Antibody variants against a bacterial HEPN domain-containing protein

A strand tryptophan, with an aspartate and a phenylalanine nearby, marks the site on this bacterial HEPN domain-containing protein where an antibody Fv placed its CDR-H3. All structures and outcomes here were predicted by computer, and none was tested experimentally.

Target sequence: MSGRIDPSWLVFDSVENAEHDRCVDCFSRPDGSLGFEEFRRDVEDGGAWTPVQHYSGLSYKTKDEALLAARKAVVWLAEALERRTR

Starting Fv: VH: QVQLQQSGPRLVRPSQTLSLTCAISGDSVSNQRYVWSWIRQSPSRGLEWLGRTFIFLEVSNDYAVSVKSRITVNPDTSRNQFTLQLNSVTPEDTALYYCARSQGHSPRYPNYFDYWGQGTLVTVSS VL: QSALTQPASVSGSPGQSITISCTGTSSDVRIRYDVSWYQQHPDKAPKVLLYEVSKRPSGVSSRFSGSKSGNTASLTISGLQAEDQADYHCSSLADSRIVVFGGGTKLTVL

Numbering is sequential along each chain. In the starting model, CDR-H3 reached target Asp25, Phe39 and Trp49, the other heavy-chain loops lay over target Leu10 and Phe12, and the light chain met target Ser14, Glu16 and His20. Each mutant was made from the running best, initially this design, and compared with it.

Heavy-chain Ser60Arg/Pro107Thr changed a CDR-H2 serine that grazed target Lys63 and a CDR-H3 proline resting on target Glu16, Cys23 and Trp49. The mutant scored far below the starting design. It could not be placed reliably on the target, so no contacts explain the loss and neither mutation can be blamed alone.

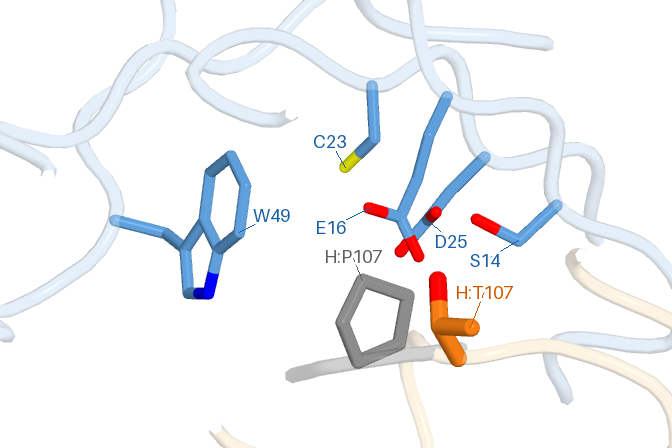
Heavy-chain Pro107Thr overlaid on the earlier pose, with the old side chain gray, the new one orange, and target Ser14, Glu16, Cys23, Asp25 and Trp49 blue. The close-ups each come from a single predicted structure, whose polar contacts are dashed; the discussion ignores those that don't recur across predictions.

Heavy-chain Arg33Val replaced a CDR-H1 arginine that only brushed target Leu10. Predicted affinity was essentially unchanged, and arginine stayed. Valine made the same marginal contact, suggesting that neither side chain contributed much in this pose.

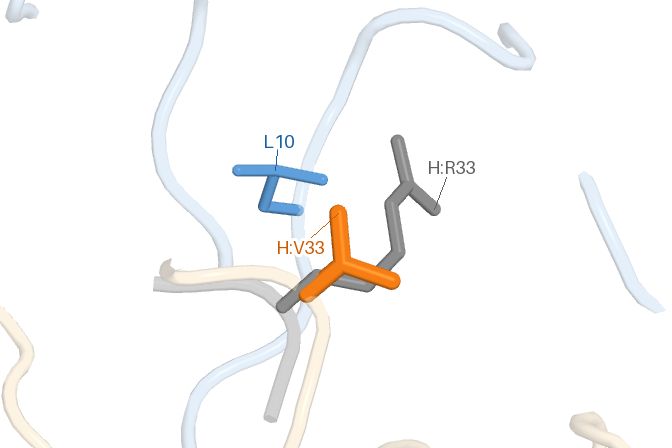
Heavy-chain Arg33Val beside target Leu10.

In CDR-H3, heavy-chain His105Pro removed a histidine that lay against target Phe12 and hydrogen-bonded to its backbone. The mutation was expected to enhance affinity and entered the running best. Proline touched both target Val11 and Phe12, while heavy-chain Ser106 gained contact with that valine and heavy-chain Tyr109 bonded to its backbone. The rigid ring may have shaped the loop to fit this strand, outweighing the lost hydrogen bond.

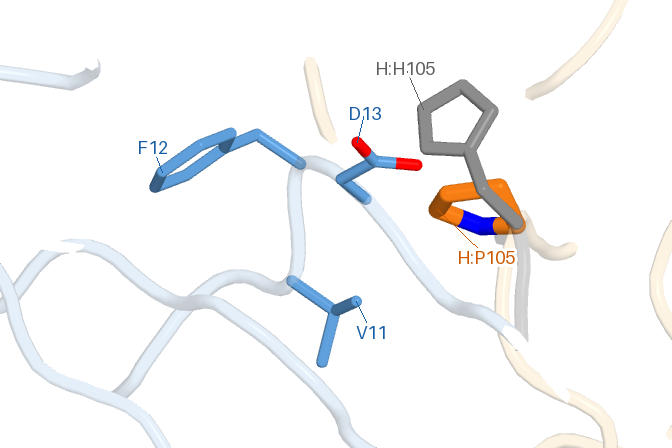
Heavy-chain His105Pro with target Val11, Phe12 and Asp13.

Heavy-chain Phe54Lys exchanged a CDR-H2 ring that leaned on target Phe12 for a flexible, charged side chain. This was a better predicted binder and became the running best. Lysine kept the contact, presumably through its hydrocarbon stem, and heavy-chain Pro105 now also reached target Asp13 and Ser14. A slimmer residue may have let CDR-H3 settle along the strand.

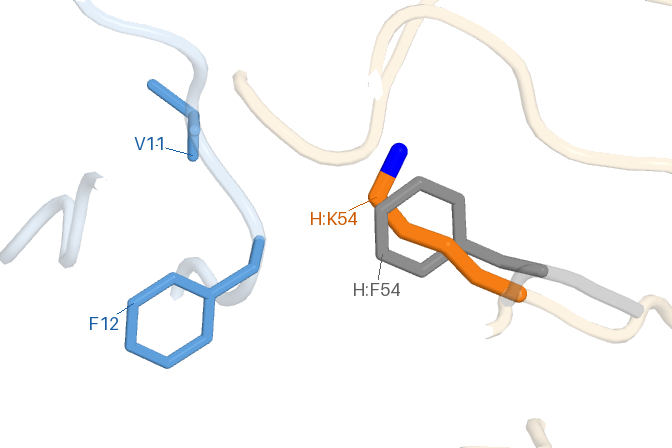
Heavy-chain Phe54Lys with target Val11 and Phe12.

Light-chain Arg32Thr/Ser96Thr altered two partners of target Glu16. The CDR-L1 arginine formed a salt bridge with it, while the CDR-L3 serine hydrogen-bonded to it and to the target Ser14 backbone. The pair scored below the running best. Light-chain Thr32 touched target His20 and light-chain Thr96 stayed against the glutamate, but those polar bonds were gone. Either the lost charge pairing or the added branch at position 96 could have been responsible.

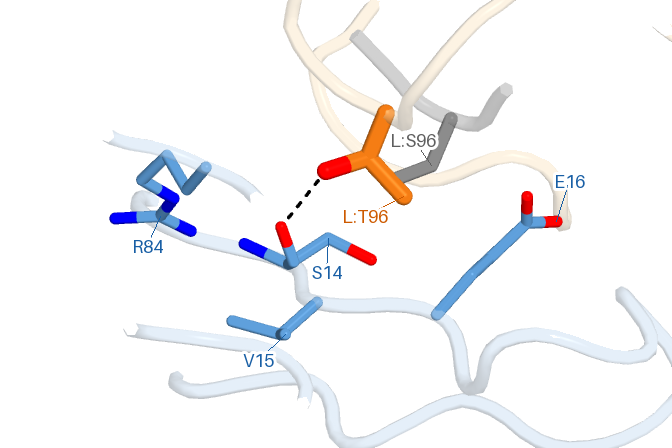
Light-chain Ser96Thr with target Ser14, Val15, Glu16 and Arg84.

Light-chain Tyr33Val/Asp95Leu replaced a CDR-L1 tyrosine lying over target Gly46 and Gly47 and a CDR-L3 aspartate touching target Glu16 and His20. Together they were expected to reduce affinity. Valine met target Arg41 instead, and leucine found no stable partner. A flat ring probably covers exposed glycine backbone better than valine does, although the two mutations were not separated.

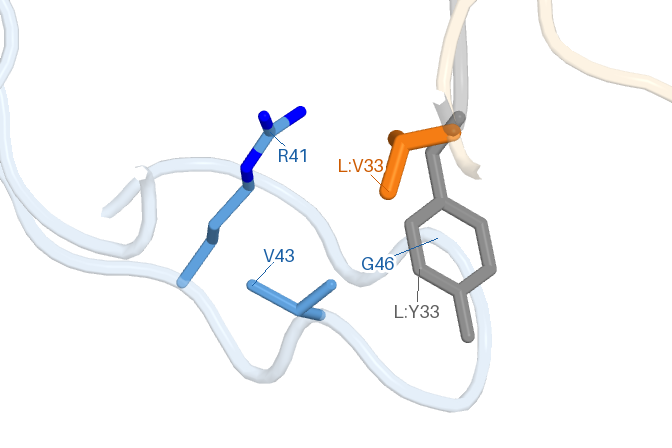
Light-chain Tyr33Val with target Arg41, Val43 and Gly46, the old binder overlaid on the new pose.

Light-chain Ser96Lys changed only the serine bonded to target Ser14 and Glu16. The result was a poorer predicted binder. Lysine held no lasting contact, and heavy-chain Pro105 and Ser106 both came away from target Val11. A long side chain may not fit where serine sat close to the strand.

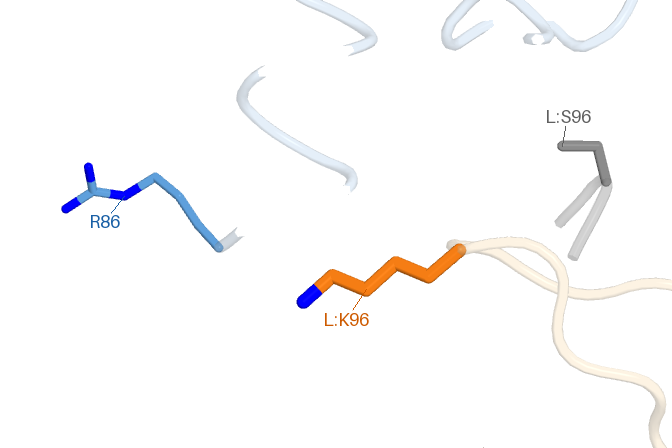
Light-chain Ser96Lys with target Arg86, the old binder overlaid on the new pose.

Heavy-chain Arg108Tyr replaced the CDR-H3 arginine that formed a salt bridge with target Asp25 and lay against target Phe39 and Trp49. This mutant scored far below the running best, and no dependable pose emerged. Tyrosine offers a flat surface but no positive charge, so loss of the aspartate pairing was a likely cause.

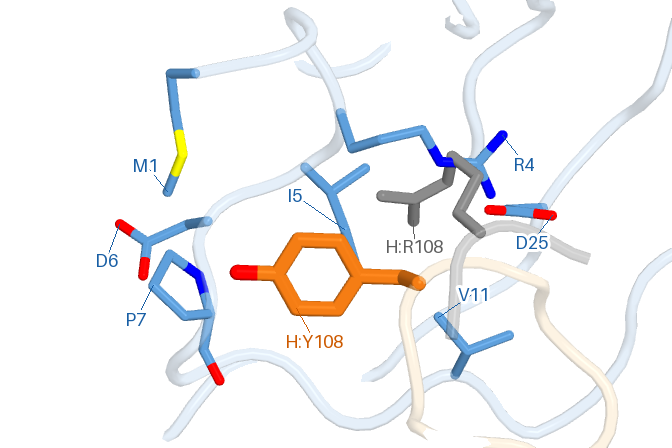
Heavy-chain Arg108Tyr with target residues including Arg4, Ile5, Val11 and Asp25.

Heavy-chain Pro105Lys removed the proline that spanned target Val11 through Ser14. It was expected to reduce affinity. Lysine kept only the valine contact, which neighbouring heavy-chain Ser106 lost. This fitted the idea that a compact, constrained residue held the loop against the strand.

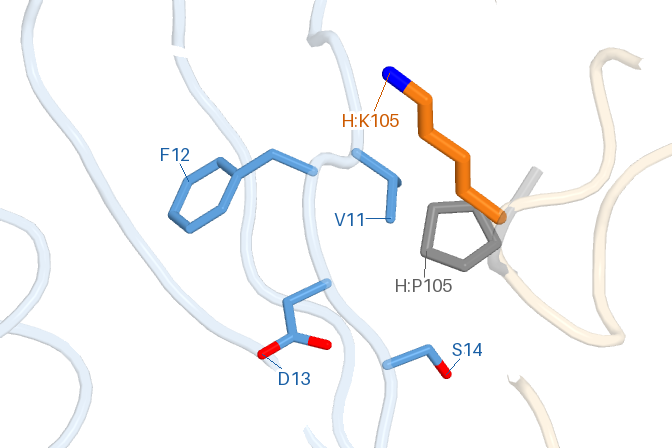
Heavy-chain Pro105Lys with target Val11, Phe12, Asp13 and Ser14.

Heavy-chain Phe56Tyr/Pro105Tyr changed the same proline along with a CDR-H2 phenylalanine touching target Phe12, Ser28 and Leu34. The combination was a poorer predicted binder. Heavy-chain Tyr56 gained a hydrogen bond to target Ser28 but left the leucine, and heavy-chain Tyr105 touched only target Phe12. Losing proline plausibly mattered, as with lysine, though position 56 may have shared the cost.

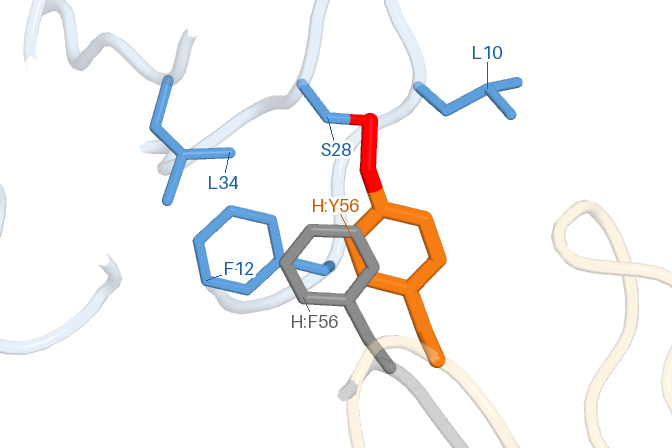
Heavy-chain Phe56Tyr with target Leu10, Phe12, Ser28 and Leu34.

Heavy-chain Gln32Gly/Phe56Val shortened that phenylalanine and a CDR-H1 glutamine that touched target Leu10 and hydrogen-bonded to target Ser28. The mutant scored above the running best and replaced it. Valine sat on target Leu10 and Phe12, heavy-chain Leu57 joined it on the latter, and heavy-chain Arg33 and Lys54 bonded to the backbones of target Pro7 and Val11, respectively. Heavy-chain Pro105, however, lost contact with target Val11 through Asp13. Less bulk may have let CDR-H1 and CDR-H2 approach more closely, but neither mutation can take the credit alone.

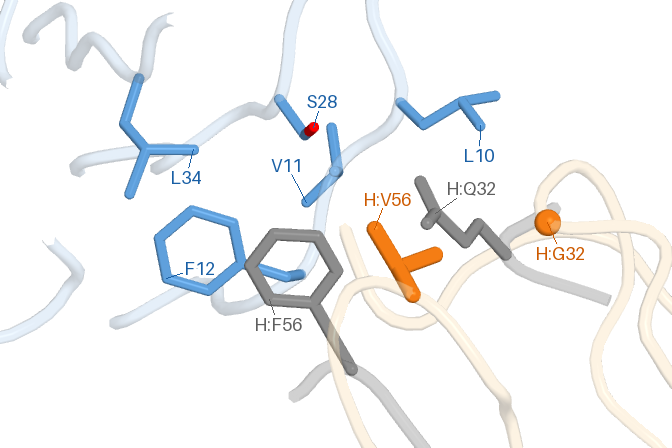
Heavy-chain Gln32Gly/Phe56Val with target Leu10, Val11, Phe12, Ser28 and Leu34.

Heavy-chain Gly32Ala added a methyl group to the new glycine, which scarcely reached target Leu10. The addition was expected to reduce affinity. Alanine made firmer contact with the leucine, but heavy-chain Val56 lost its own. Even a methyl may have acted as a spacer, or the loop may have needed glycine's backbone freedom.

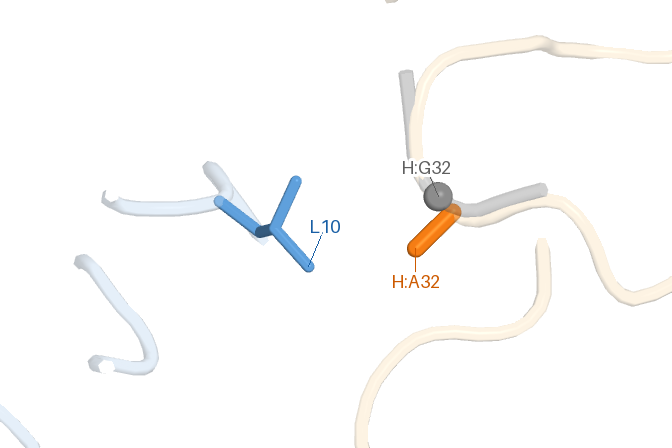
Heavy-chain Gly32Ala beside target Leu10.

In CDR-H3, heavy-chain Pro107Val/Tyr109Met replaced the proline against target Glu16, Cys23 and Trp49 and the tyrosine against target Val11. It scored about level with the running best and was not adopted. Valine lay against target Cys23, Phe39 and Trp49, while methionine just skimmed target Pro7. Another small nonpolar residue could apparently serve at position 107, unless opposing effects cancelled.

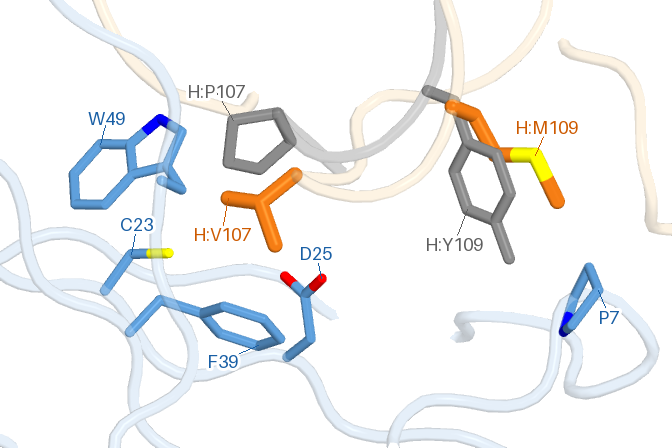
Heavy-chain Pro107Val/Tyr109Met with target Pro7, Cys23, Phe39 and Trp49, the old binder overlaid on the new pose.

Heavy-chain Arg108Gly removed the side chain that paired with target Asp25 beside target Phe39 and Trp49. This was a far poorer predicted binder. Glycine made only a glancing contact with target Arg4, and heavy-chain Pro107 lost target Glu16. Taken with the tyrosine mutant, this suggested that the site needed arginine's combination of charge and reach.

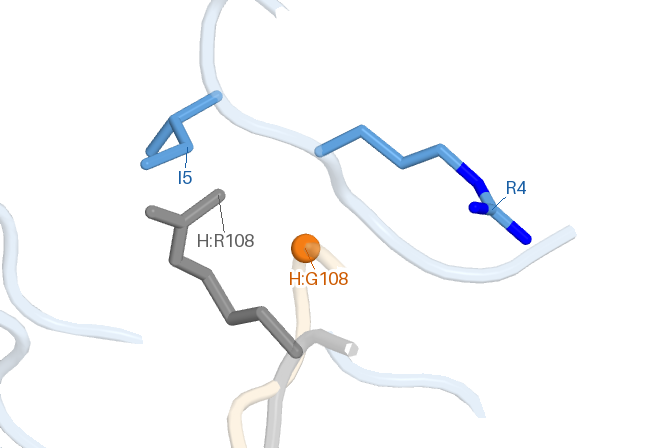
Heavy-chain Arg108Gly with target Arg4 and Ile5, the old binder overlaid on the new pose.

Light-chain Arg97Glu reversed the charge of a CDR-L3 residue that formed a salt bridge with target Asp13 but also lay against the like-charged target Arg84. Predicted affinity hardly moved, and arginine was retained. Glutamate had no consistent partner, and light-chain Ser96 lost its hydrogen bonds. Relief of repulsion may have offset these losses, or the bonds may have been worth little.

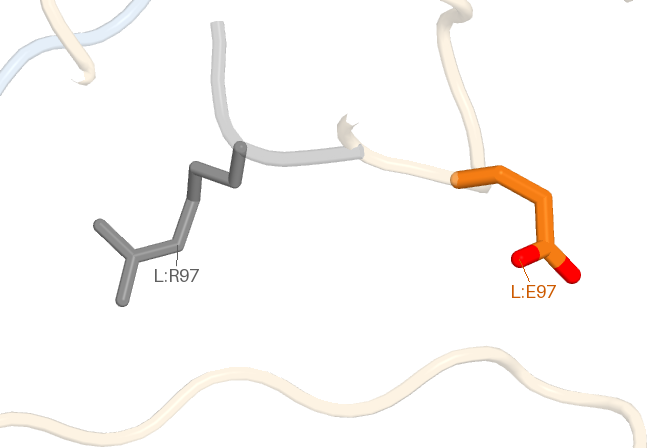
Light-chain Arg97Glu, the old binder overlaid on the new pose, with no target residue near enough to draw.

Heavy-chain Gly32Ile was combined with light-chain Arg97Leu, changing the glycine near target Leu10 and the arginine between target Asp13 and Arg84. The mutant scored below the running best. The pose shifted, putting isoleucine on target Leu10 and Phe12 and leucine on target Glu16, His20, Arg41 and Trp49. Heavy-chain Arg33 and Lys54 lost their bonds to the target backbone. Bulk at heavy-chain position 32 was a plausible cause, given the alanine result, but was not isolated here.

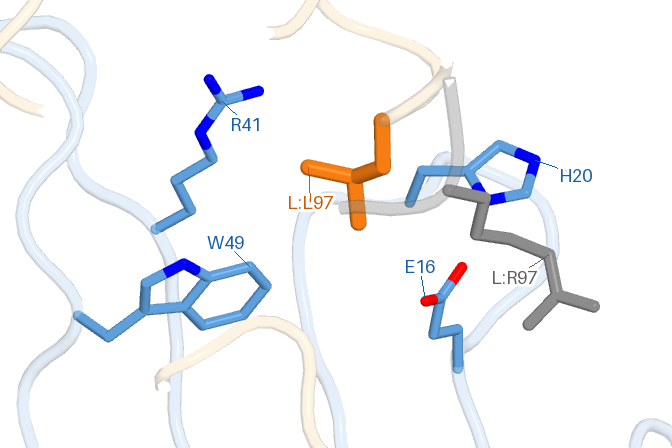
Light-chain Arg97Leu with target Glu16, His20, Arg41 and Trp49, the old binder overlaid on the new pose.

Heavy-chain Val56Tyr/Ser106Gln enlarged the valine on target Leu10 and Phe12 and the CDR-H3 serine hydrogen-bonded to target Asp25. The pair was expected to reduce affinity sharply. Tyrosine kept valine's contacts and bonded to target Ser28, but heavy-chain Leu57 lost target Ser28 and Leu34. Glutamine touched target Ser14 and made no bond to the aspartate. Crowding in CDR-H2, the lost bond, or both could account for the drop.

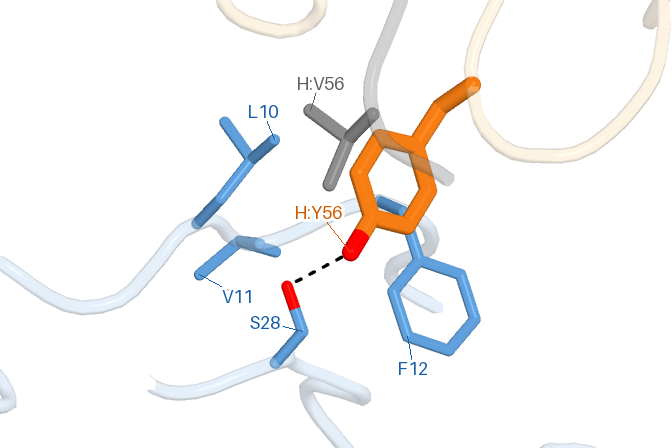
Heavy-chain Val56Tyr with target Leu10, Val11, Phe12 and Ser28.

The best design overall carried heavy-chain Gln32Gly/Phe54Lys/Phe56Val/His105Pro with an unchanged light chain. It scored far above the start, and its interface was modelled with confidence.

Final Fv: VH: QVQLQQSGPRLVRPSQTLSLTCAISGDSVSNGRYVWSWIRQSPSRGLEWLGRTKIVLEVSNDYAVSVKSRITVNPDTSRNQFTLQLNSVTPEDTALYYCARSQGPSPRYPNYFDYWGQGTLVTVSS VL: QSALTQPASVSGSPGQSITISCTGTSSDVRIRYDVSWYQQHPDKAPKVLLYEVSKRPSGVSSRFSGSKSGNTASLTISGLQAEDQADYHCSSLADSRIVVFGGGTKLTVL

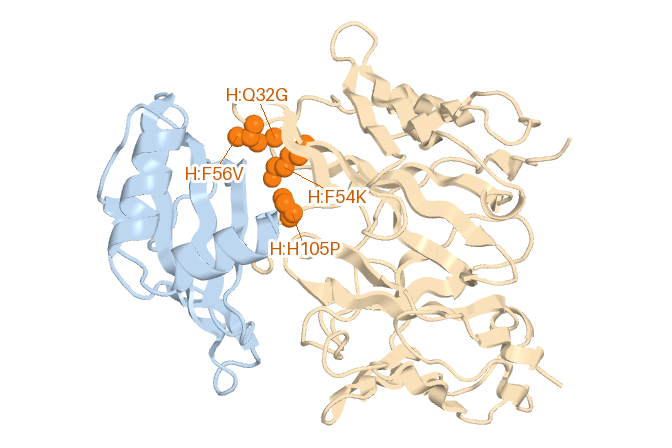
The final complex, with the target pale blue, the binder pale orange and side chains that differ from the start as orange spheres.

Above all, the predictions favored arginine at heavy-chain 108, paired with target Asp25 beside target Phe39 and Trp49. They preferred proline at heavy-chain 105, perhaps as much for loop shape as for contact. Less direct evidence, from double mutants, supported a small hydrogen-bonding serine at heavy-chain 106 and a compact nonpolar residue at 107. Over target Leu10 and Phe12, the favored heavy chain had little bulk, with glycine at 32, lysine at 54 and valine at 56.

On the light chain, the predictions favored a small serine at 96 and, more tentatively, arginine at 32 facing target Glu16, tyrosine at 33 and aspartate at 95, while position 97 tolerated a charge reversal. They argued against replacing heavy-chain Arg108, enlarging heavy-chain Gly32 or light-chain Ser96, and putting long or aromatic side chains at heavy-chain 105. A larger residue's new contact was no sign of higher predicted affinity when its neighbours lost theirs.